Scientist: The target is a cystatin domain-containing protein from Rhodoferax: MRNITRVRLAALAIGFALALNSHLKTAHAAELDTQALAGGWSAAGLQDEQIVKAAKFALSEQTRQSQQGLRLLAIKHARQQVVAGMNYSMNLMVQNEGKRRLVIAVVWVKPDGTMELTRWHWV

The starting minibinder is: MSRERLIKLLKARKQNLKEFKKNDKEYLKELRSTVSKRNRRYIRQDAREMIREYEQEIRFLERQIRKQ

The two are predicted to dock like this:
């Protein structure tokens, strides 16, 4: 109870795992056990500078990879996880081909500050 | 962590929770037209758990401030 990081470990992959992985529960459970030792997911502020930067990076990188027009409408949820660097998991409302669509995106901010889009999942 | 930094963090977490709840009302409306009923249920359960986590962190920070 003396360390906010330990509280974060308790709360954290549930939304992401449940939203994505009703089909992959066993693999996620093993991943969560490993990350409880290294750090868990915790809620992040929707207007935190690093969250906004990660969301914009996710859109830019996905646009480059998919050649689709994507526009960020809103960040609806955000979580962060201490790793070597930080992982950010975000529920993004995007506009794609004139429609609103929900995405779950994960961005890894590495220790050197560079970013990698590690997951883009159309919900 | 100093008392000053704990108080600043507590204020930030309270504001984050307030904005999260405000955003969550809009999100519920959008989810009904955007995703399946099953996925909406999971996302809504996750939102409730995020609120509990915010509340736990706020209570923890309040306790730490009282101990200083």
């Amino acid at each position: 109870m003396r360390n906010i990081t330990r509280v974060r470990l308790a709360a954290l992959a549930i939304g992401f795992a449940l939203a994505l992985n009703s089909h992959l529960k066993t693999a996620h459970a093993a991943e969560l056990d490993t990350q409880a030792l290294a750090g868990g997911w915790s809620a992040a502020g929707l207007q935190d500078e690093q969250i906004v930067k990660a969301a914009k990076f996710a859109l830019s990188e996905q646009t480059r990879q998919s050649q689709q027009g994507l526009r960020l409408l809103a960040i609806k949820h955000a979580r962060q996880q201490v790793v070597a660097g930080m992982n950010y998991s975000m529920n993004l409302m995007v506009q794609n081909e004139g429609k609103r669509r929900l995405v779950i995106a994960v961005v890894w901010v590495k220790p050197d500050g560079t970013m990698e889009l590690t997951r883009w999942h159309w919900v | 962590m100093s008392r000053e930094r704990l108080i600043k963090l507590l204020k930030a977490r309270k504001q984050n929770l307030k904005e999260f709840k405000k955003n969550d009302k809009e999100y519920l409306k959008e989810l009904r037209s955007t995703v399946s009923k099953r996925n909406r249920r999971y996302i809504r359960q996750d939102a409730r758990e995020m609120i509990r986590e915010y509340e736990q962190e706020i209570r923890f920070l309040e306790r730490q401030i009282r101990k200083q």

Colleague: Every structure and binding outcome here is computed, not measured.

Scientist: The first round is E19Y/E53P. On binder helix 1, Glu19 grazes target Gln47; on helix 2, Glu53 hydrogen-bonds to the backbone of target Ala43. Tighter, looser or the same?

Colleague: Looser, by prediction. The binder docks differently, with Tyr19 against target Ala43 and Pro53 making no lasting contact. Proline cannot donate a helical hydrogen bond, so it may distort helix 2.

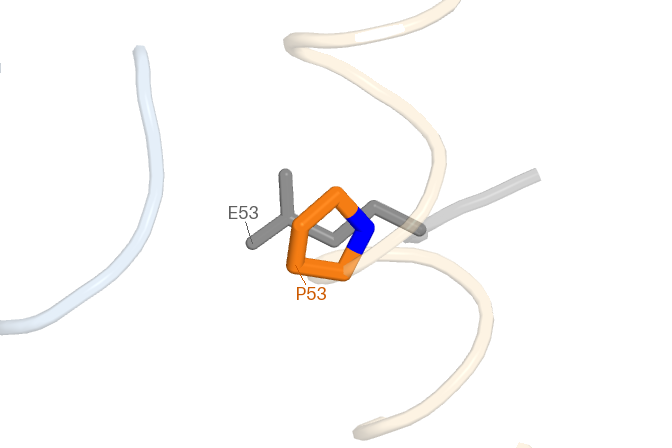
E53P, with no target residue near enough to draw; close-ups show old side chains in gray, new ones in orange and target residues in blue. Throughout, dashed lines are the polar contacts of just the one model drawn; the text goes by what most predictions agree on, which may be fewer bonds.

Scientist: Verdict on D46L/F60I, both in helix 2? Asp46 hydrogen-bonds to target His77 and salt-bridges target Arg79, while Phe60 has no regular partner.

Colleague: Predicted to be strongly detrimental, with no reliable placement on the target. Leucine can make neither of the aspartate's polar interactions, a plausible cause.

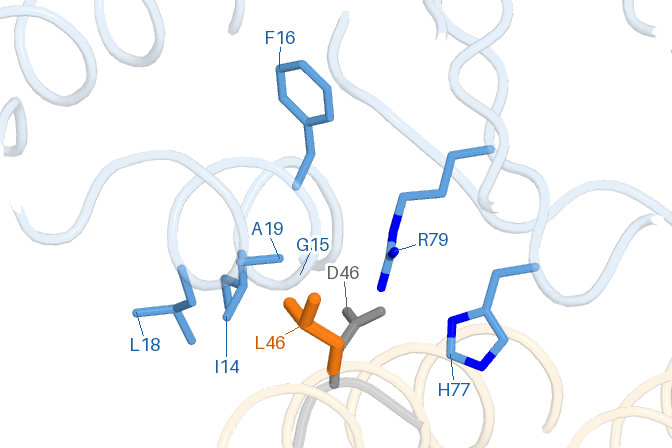
D46L with target residues including Leu18, His77 and Arg79.

Scientist: Is D24T/E30D/E53Y deleterious? Asp24 brushes target His77, Glu53 bonds to target Ala43, and Glu30, in helix 1, pairs with target Lys76 and Arg100 while resting on Met93.

Colleague: Yes, severely in the prediction, and no convincing complex emerges. Aspartate keeps the charge at 30 but may be too short to bridge both basic residues.

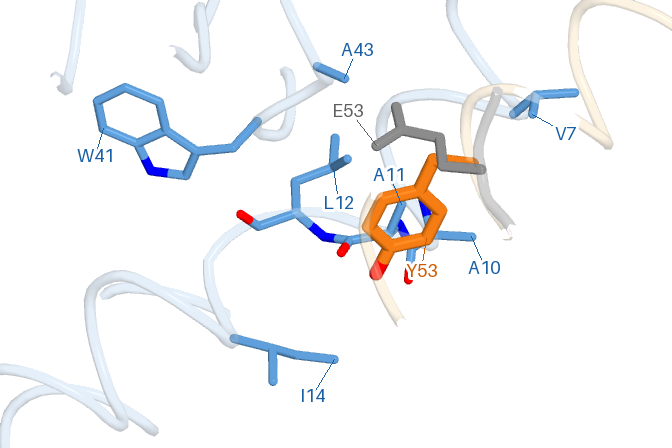
E53Y with target residues including Trp41 and Ala43.

Scientist: Would D46E/M50I/Y54F strengthen the grip? Along helix 2, Asp46 engages target His77 and Arg79, Met50 lies against those and Ala43, and Tyr54 rests on target Ala43 and bonds to Ala44's backbone.

Colleague: Yes, predicted binding strengthens greatly, and this becomes the parent. In a shifted pose, Glu46 keeps both partners and adds a hydrogen bond to target Asn91. Ile50 sits on target His77 and Arg79, Phe54 covers the alanines, and binder Glu49 now pairs with Arg79. Longer reach at 46 and snug nonpolar packing could both contribute.

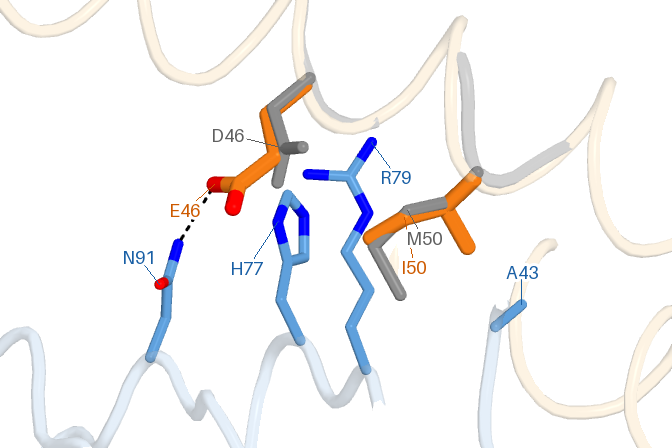
D46E and M50I with target Ala43, His77, Arg79 and Asn91.

Scientist: Now M1V/R13M/I43M/E53L. Met1 is free, Arg13 in helix 1 skims target Asp48, and Ile43 in helix 2 skims target His77, Asn91 and Leu102. Glu53 contacts target Ser42 and Ala43 and salt-bridges Arg79. The consequence, briefly?

Colleague: A steep predicted decline, with the docking left uncertain. Removing the acid near target Arg79 may matter, though the replacements cannot be separated.

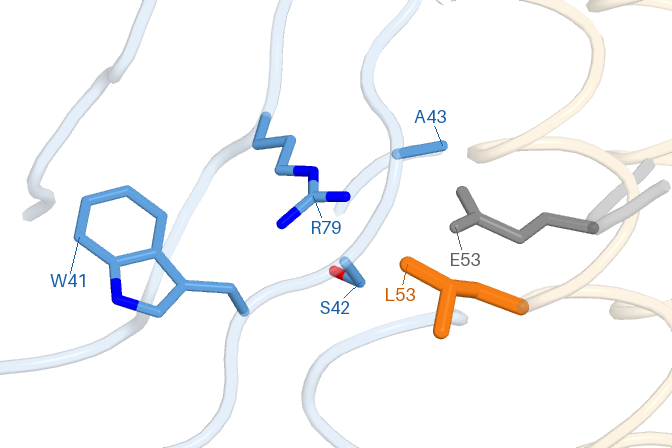
E53L with target Trp41, Ser42, Ala43 and Arg79.

Scientist: Would M1H/R13Q/F54I help or hurt? Met1 lacks a partner, Arg13 hardly meets target Asp48, and Phe54 covers target Ala43 and Ala44.

Colleague: It is expected to hurt badly; no dependable pose appears. Branched isoleucine may cover that alanine loop less well than a flat ring.

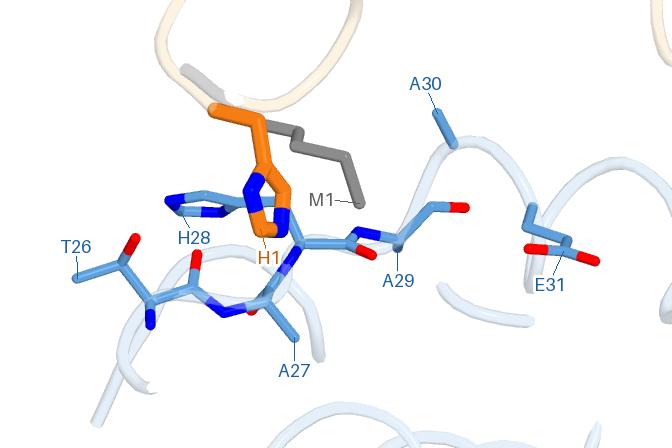
M1H with target residues Thr26 through Glu31.

Scientist: R13Q/E49K changes that same arginine and helix 2's Glu49, which pairs with target Arg79. Tighter, looser or the same?

Colleague: About the same predicted binding, so the parent stays. Gln13 makes no lasting contact, Lys49 only grazes target Arg79, and binder Glu46 loses its bridge to that arginine too. Those bridges seem dispensable, and Gln13 alone probably doesn't explain the previous round.

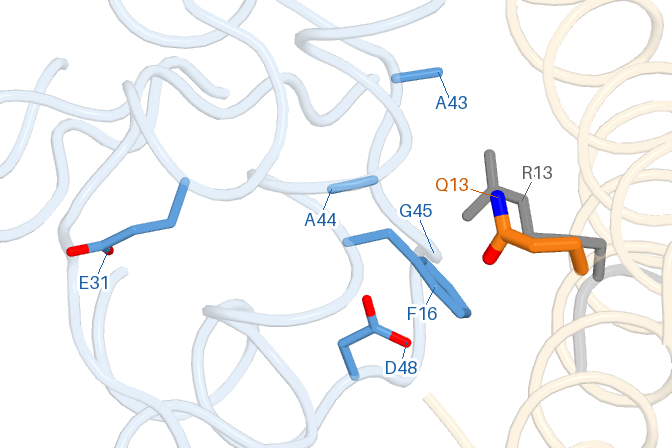
R13Q with target residues including Ala43, Gly45 and Asp48.

Scientist: Verdict on M1L/E19R/F54W/E57Q? Met1 and helix 2's Glu57 have no regular partners, Glu19 brushes target Gln47, and Phe54 sits on the target's alanines.

Colleague: Highly detrimental as modelled, without a credible complex. Tryptophan may be too bulky against that loop, although Met1 also changes whenever Phe54 does.

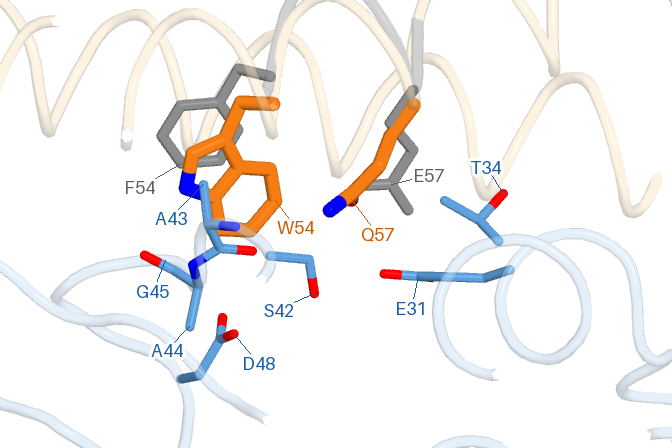
F54W and E57Q with target residues including Ser42, Ala43 and Ala44.

Scientist: Is F20N/Y42A deleterious? Phe20, in helix 1, lies against target Leu46 and His77; Tyr42, in helix 2, has no stable contact in this parent.

Colleague: No, it is predicted to be advantageous and becomes the parent. Asn20 touches those residues only lightly, and Ala42 stays free. As the pose shifts, binder Asp24 gains a hydrogen bond to target His77, while binder Glu46 loses its Arg79 bridge. Shedding bulk may let the helices settle better.

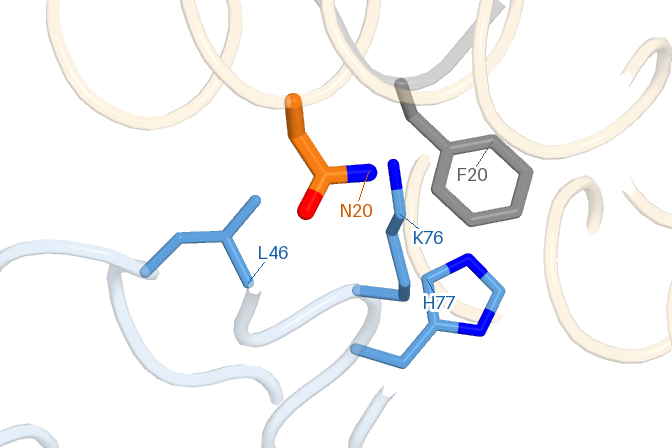
F20N with target Leu46, Lys76 and His77.

Scientist: Would N16D/E19D/T34L/E53D strengthen the grip? In helix 1, Asn16 rests on target Gly45, Glu19 skims Gln47, and Thr34 meets Met93 and Arg101. Glu53 bonds to target Ala43 and Arg79.

Colleague: Yes, predicted binding strengthens, giving a new parent. Asp16 pairs with target Lys25, despite nearby Asp48's like charge, and Leu34 lies on target Met93 and Arg100. Asp19 and Asp53 make only glancing contacts. Binder Glu57 and Leu61 now reach target His28, so the gain may come from a broader footprint.

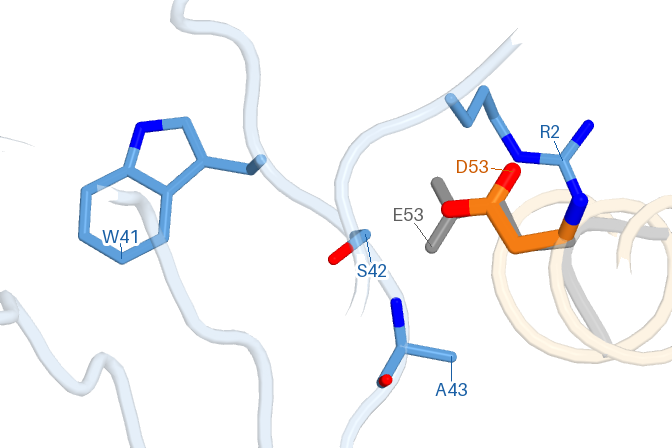
E53D with target Arg2, Trp41, Ser42 and Ala43.

Scientist: And the consequence of L9P/E30D/Q56W/L61R? Leu9, in helix 1, leans on target Lys25 and His28, Glu30 bridges target Lys76 and Arg100, Gln56 in helix 2 is free, and Leu61 meets target His28.

Colleague: A sharp predicted decline, with no trustworthy pose. Proline probably disrupts helix 1, both leucines around target His28 are gone, and the acid at 30 is again shortened.

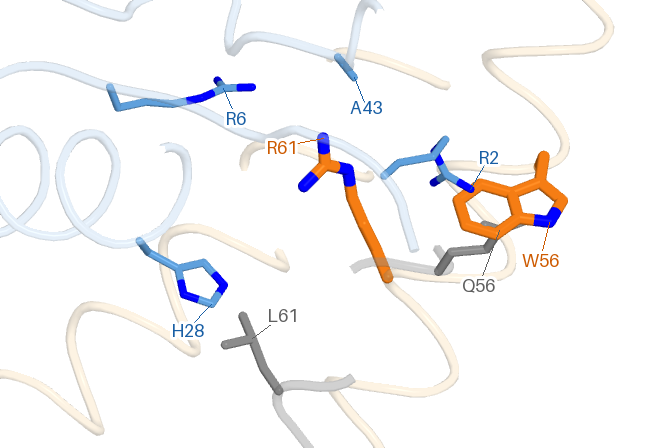
Q56W and L61R with target Arg2, Arg6, His28 and Ala43.

Scientist: Would R13E/D24F/Y27L help or hurt? Arg13 now lies against like-charged target Lys25 and bonds to Ala43's backbone. Asp24 bonds to target His77. Tyr27, also in helix 1, nestles among target Lys76, His77, Met93 and Leu102 and bonds to Asn91.

Colleague: It hurts the prediction heavily, leaving the binder's placement unresolved. Leucine has neither tyrosine's broad ring nor its hydroxyl, so losing that central anchor is a likely cause.

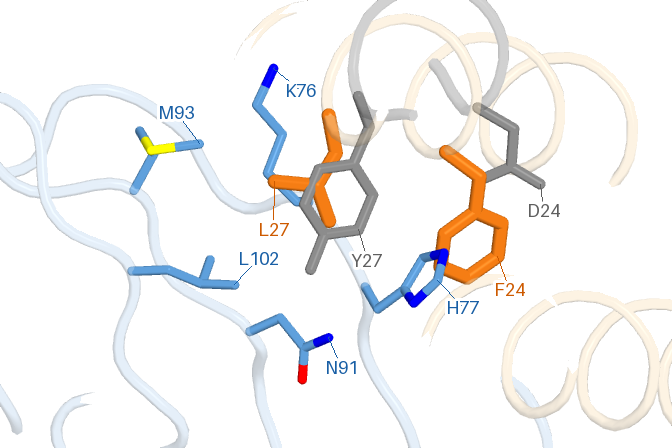
Y27L and D24F with target Lys76, His77, Asn91, Met93 and Leu102.

Scientist: D16A/N23W: tighter, looser or the same? Asp16 pairs with target Lys25. Asn23, in helix 1, fits against target Leu46 and Lys76, bonding to the lysine's backbone.

Colleague: Much looser, by prediction. Ala16 loses contact, and Trp23 lies on target His77 and Arg79 instead. Binder Tyr27, Leu34 and Glu46 each give up an interaction, suggesting the large ring pushes the binder out of register.

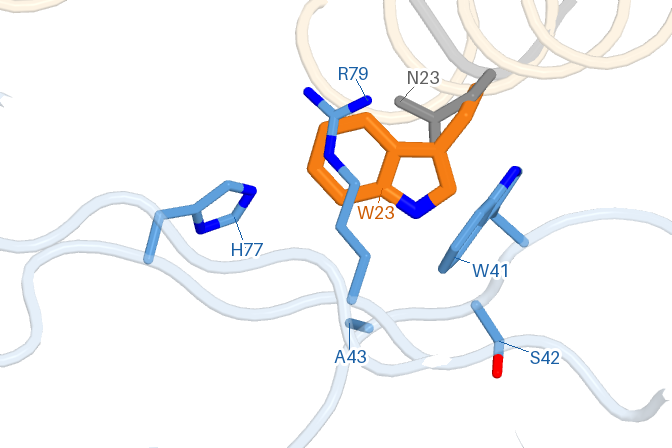
N23W with target Trp41, Ser42, Ala43, His77 and Arg79.

Scientist: Verdict on K8F/L9Y/R13E, all in helix 1? Lys8 brushes target Asn21 and Leu24, Leu9 leans on Lys25 and His28, and Arg13 meets Lys25 and Ala43.

Colleague: Very detrimental in the model. The binder docks differently, neither new ring finds a lasting partner, and Glu13 pairs with target Arg100 rather than Lys25. Perhaps the rings fit poorly against the target's helix, or the reversed charge favors another orientation.

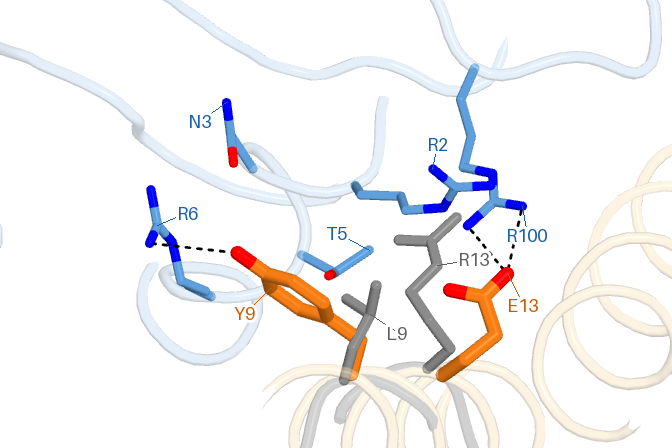
R13E and L9Y with target residues including Arg2, Arg6 and Arg100.

Scientist: Is D16N/N20Q/L34T/A42L deleterious? Asp16 pairs with target Lys25, Asn20 rests on Leu46, Leu34 meets Met93 and Arg100, and binder Ala42 is free.

Colleague: No, it is predicted to be neutral, and the parent stays. Asn16 keeps only target Gly45, Gln20 bonds to Lys76's backbone, Thr34 meets Met93 and Arg101, and Leu42 reaches Ala29 and Leu32. Binder Asp24 and Glu57 lose their hydrogen bonds, so gains and losses may cancel.

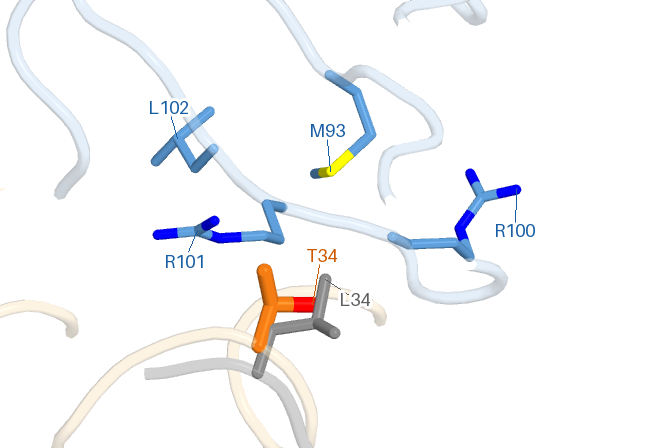
L34T with target Met93, Arg100, Arg101 and Leu102.

Scientist: Would R5P/N20H/E30A/D53N strengthen the grip? Arg5, early in helix 1, lies on target Leu24, Asn20 on Leu46, and Glu30 between Lys76 and Arg100. Asp53 skims the target's Trp41 to Ala43.

Colleague: No, the predicted grip weakens greatly, and no clear pose remains. Alanine cannot make Glu30's salt bridges, and proline may also unsettle the helix.

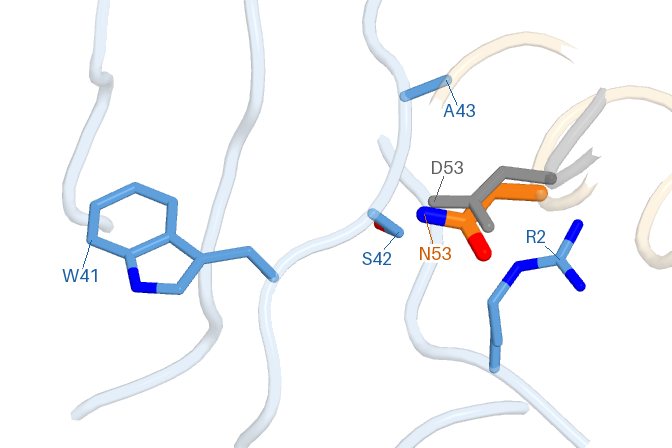
D53N with target Arg2, Trp41, Ser42 and Ala43.

Scientist: What is the consequence of R13K/D16G? Both original residues contact target Lys25; Arg13 also bonds to target Ala43, and Asp16 rests on Gly45.

Colleague: Essentially none is predicted. Lys13 just brushes target Ala43, Gly16 just brushes Gly45, and binder Glu57 and Phe60 lose their hold on target His28. The Lys25 bridge looks optional, which points toward Trp23 in the earlier D16A/N23W result.

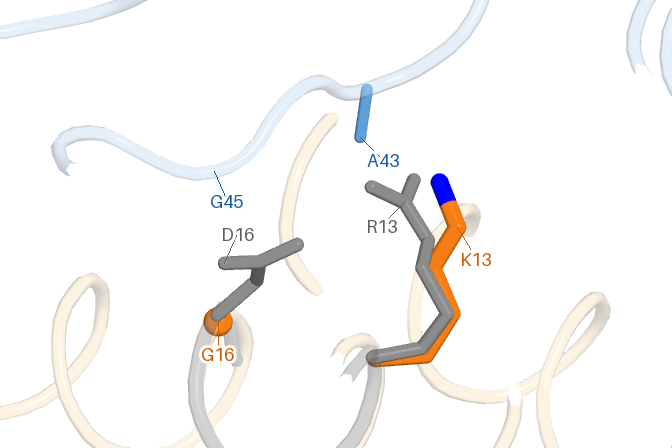
R13K and D16G with target Ala43 and Gly45.

Scientist: Would R13K/D16E, replacing that same pair beside target Lys25, help or hurt?

Colleague: Neither, really, as computed. Lys13 has no regular partner, and Glu16 rests on target Gly45 without bridging to Lys25. Some packing on target Met93 and His28 also goes, and the contacts don't explain why that costs so little.

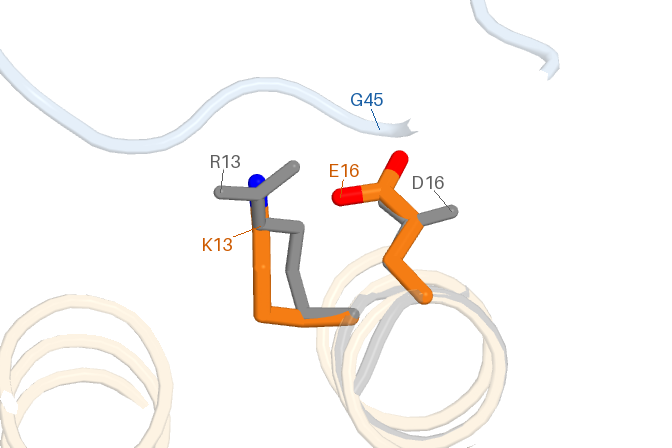
D16E and R13K with target Gly45.

Scientist: R13K/D24N: tighter, looser or the same? Arg13 meets target Lys25 and Ala43, and Asp24 hydrogen-bonds to target His77.

Colleague: Predicted binding is about the same. Lys13 grazes target Ala43, and Asn24 keeps the His77 bond, so that position apparently needs no charge. Binder Glu46 regains target Arg79, while some contacts with Met93 and His28 fade.

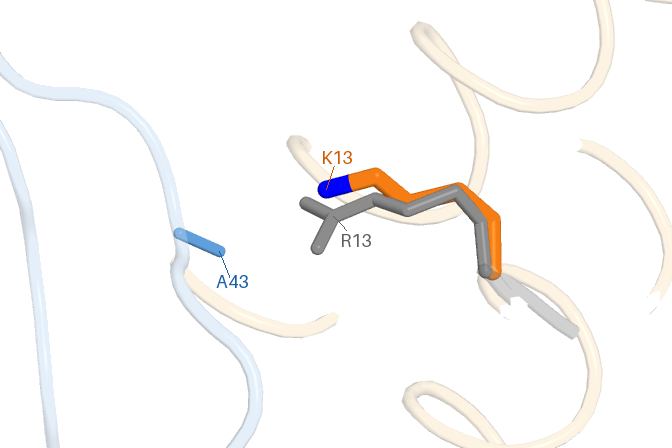
R13K with target Ala43.

Scientist: Which design is best overall?

Colleague: The one combining D46E/M50I/Y54F, F20N/Y42A and N16D/E19D/T34L/E53D, with far better predicted binding than the start and a confidently modelled interface: MSRERLIKLLKARKQDLKDNKKNDKEYLKELRSLVSKRNRRAIRQEAREIIRDFEQEIRFLERQIRKQ

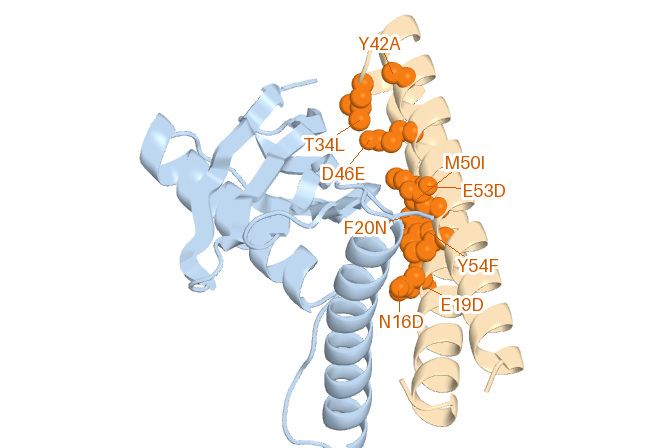
The final complex, with the target pale blue, the binder pale orange and side chains differing from the start as orange spheres.

Scientist: So what does this target want?

Colleague: The predictions favor two intact helices lying across its strands, though replacements always come in groups, so individual roles are inferred. Binder helix 1 supplies a compact amide at 23 for target Lys76's backbone, tyrosine at 27 for the patch around His77, Asn91 and Leu102, and glutamate at 30 for Lys76 and Arg100. Helix 2 supplies glutamate at 46 for target His77 and Asn91, isoleucine at 50 against His77 and Arg79, and phenylalanine at 54 over Ala43 and Ala44. Binder Leu9, Phe60 and Leu61 add nonpolar packing around target His28.

Binder positions 13 and 16 tolerate several side chains, and salt bridges to target Lys25 and Arg79 appear optional. The predictions disfavor variants with proline in a helix, large rings at 9 or 23, a shorter side chain at 30, glutamate at 13, leucine at 27 or 46, or isoleucine or tryptophan at 54.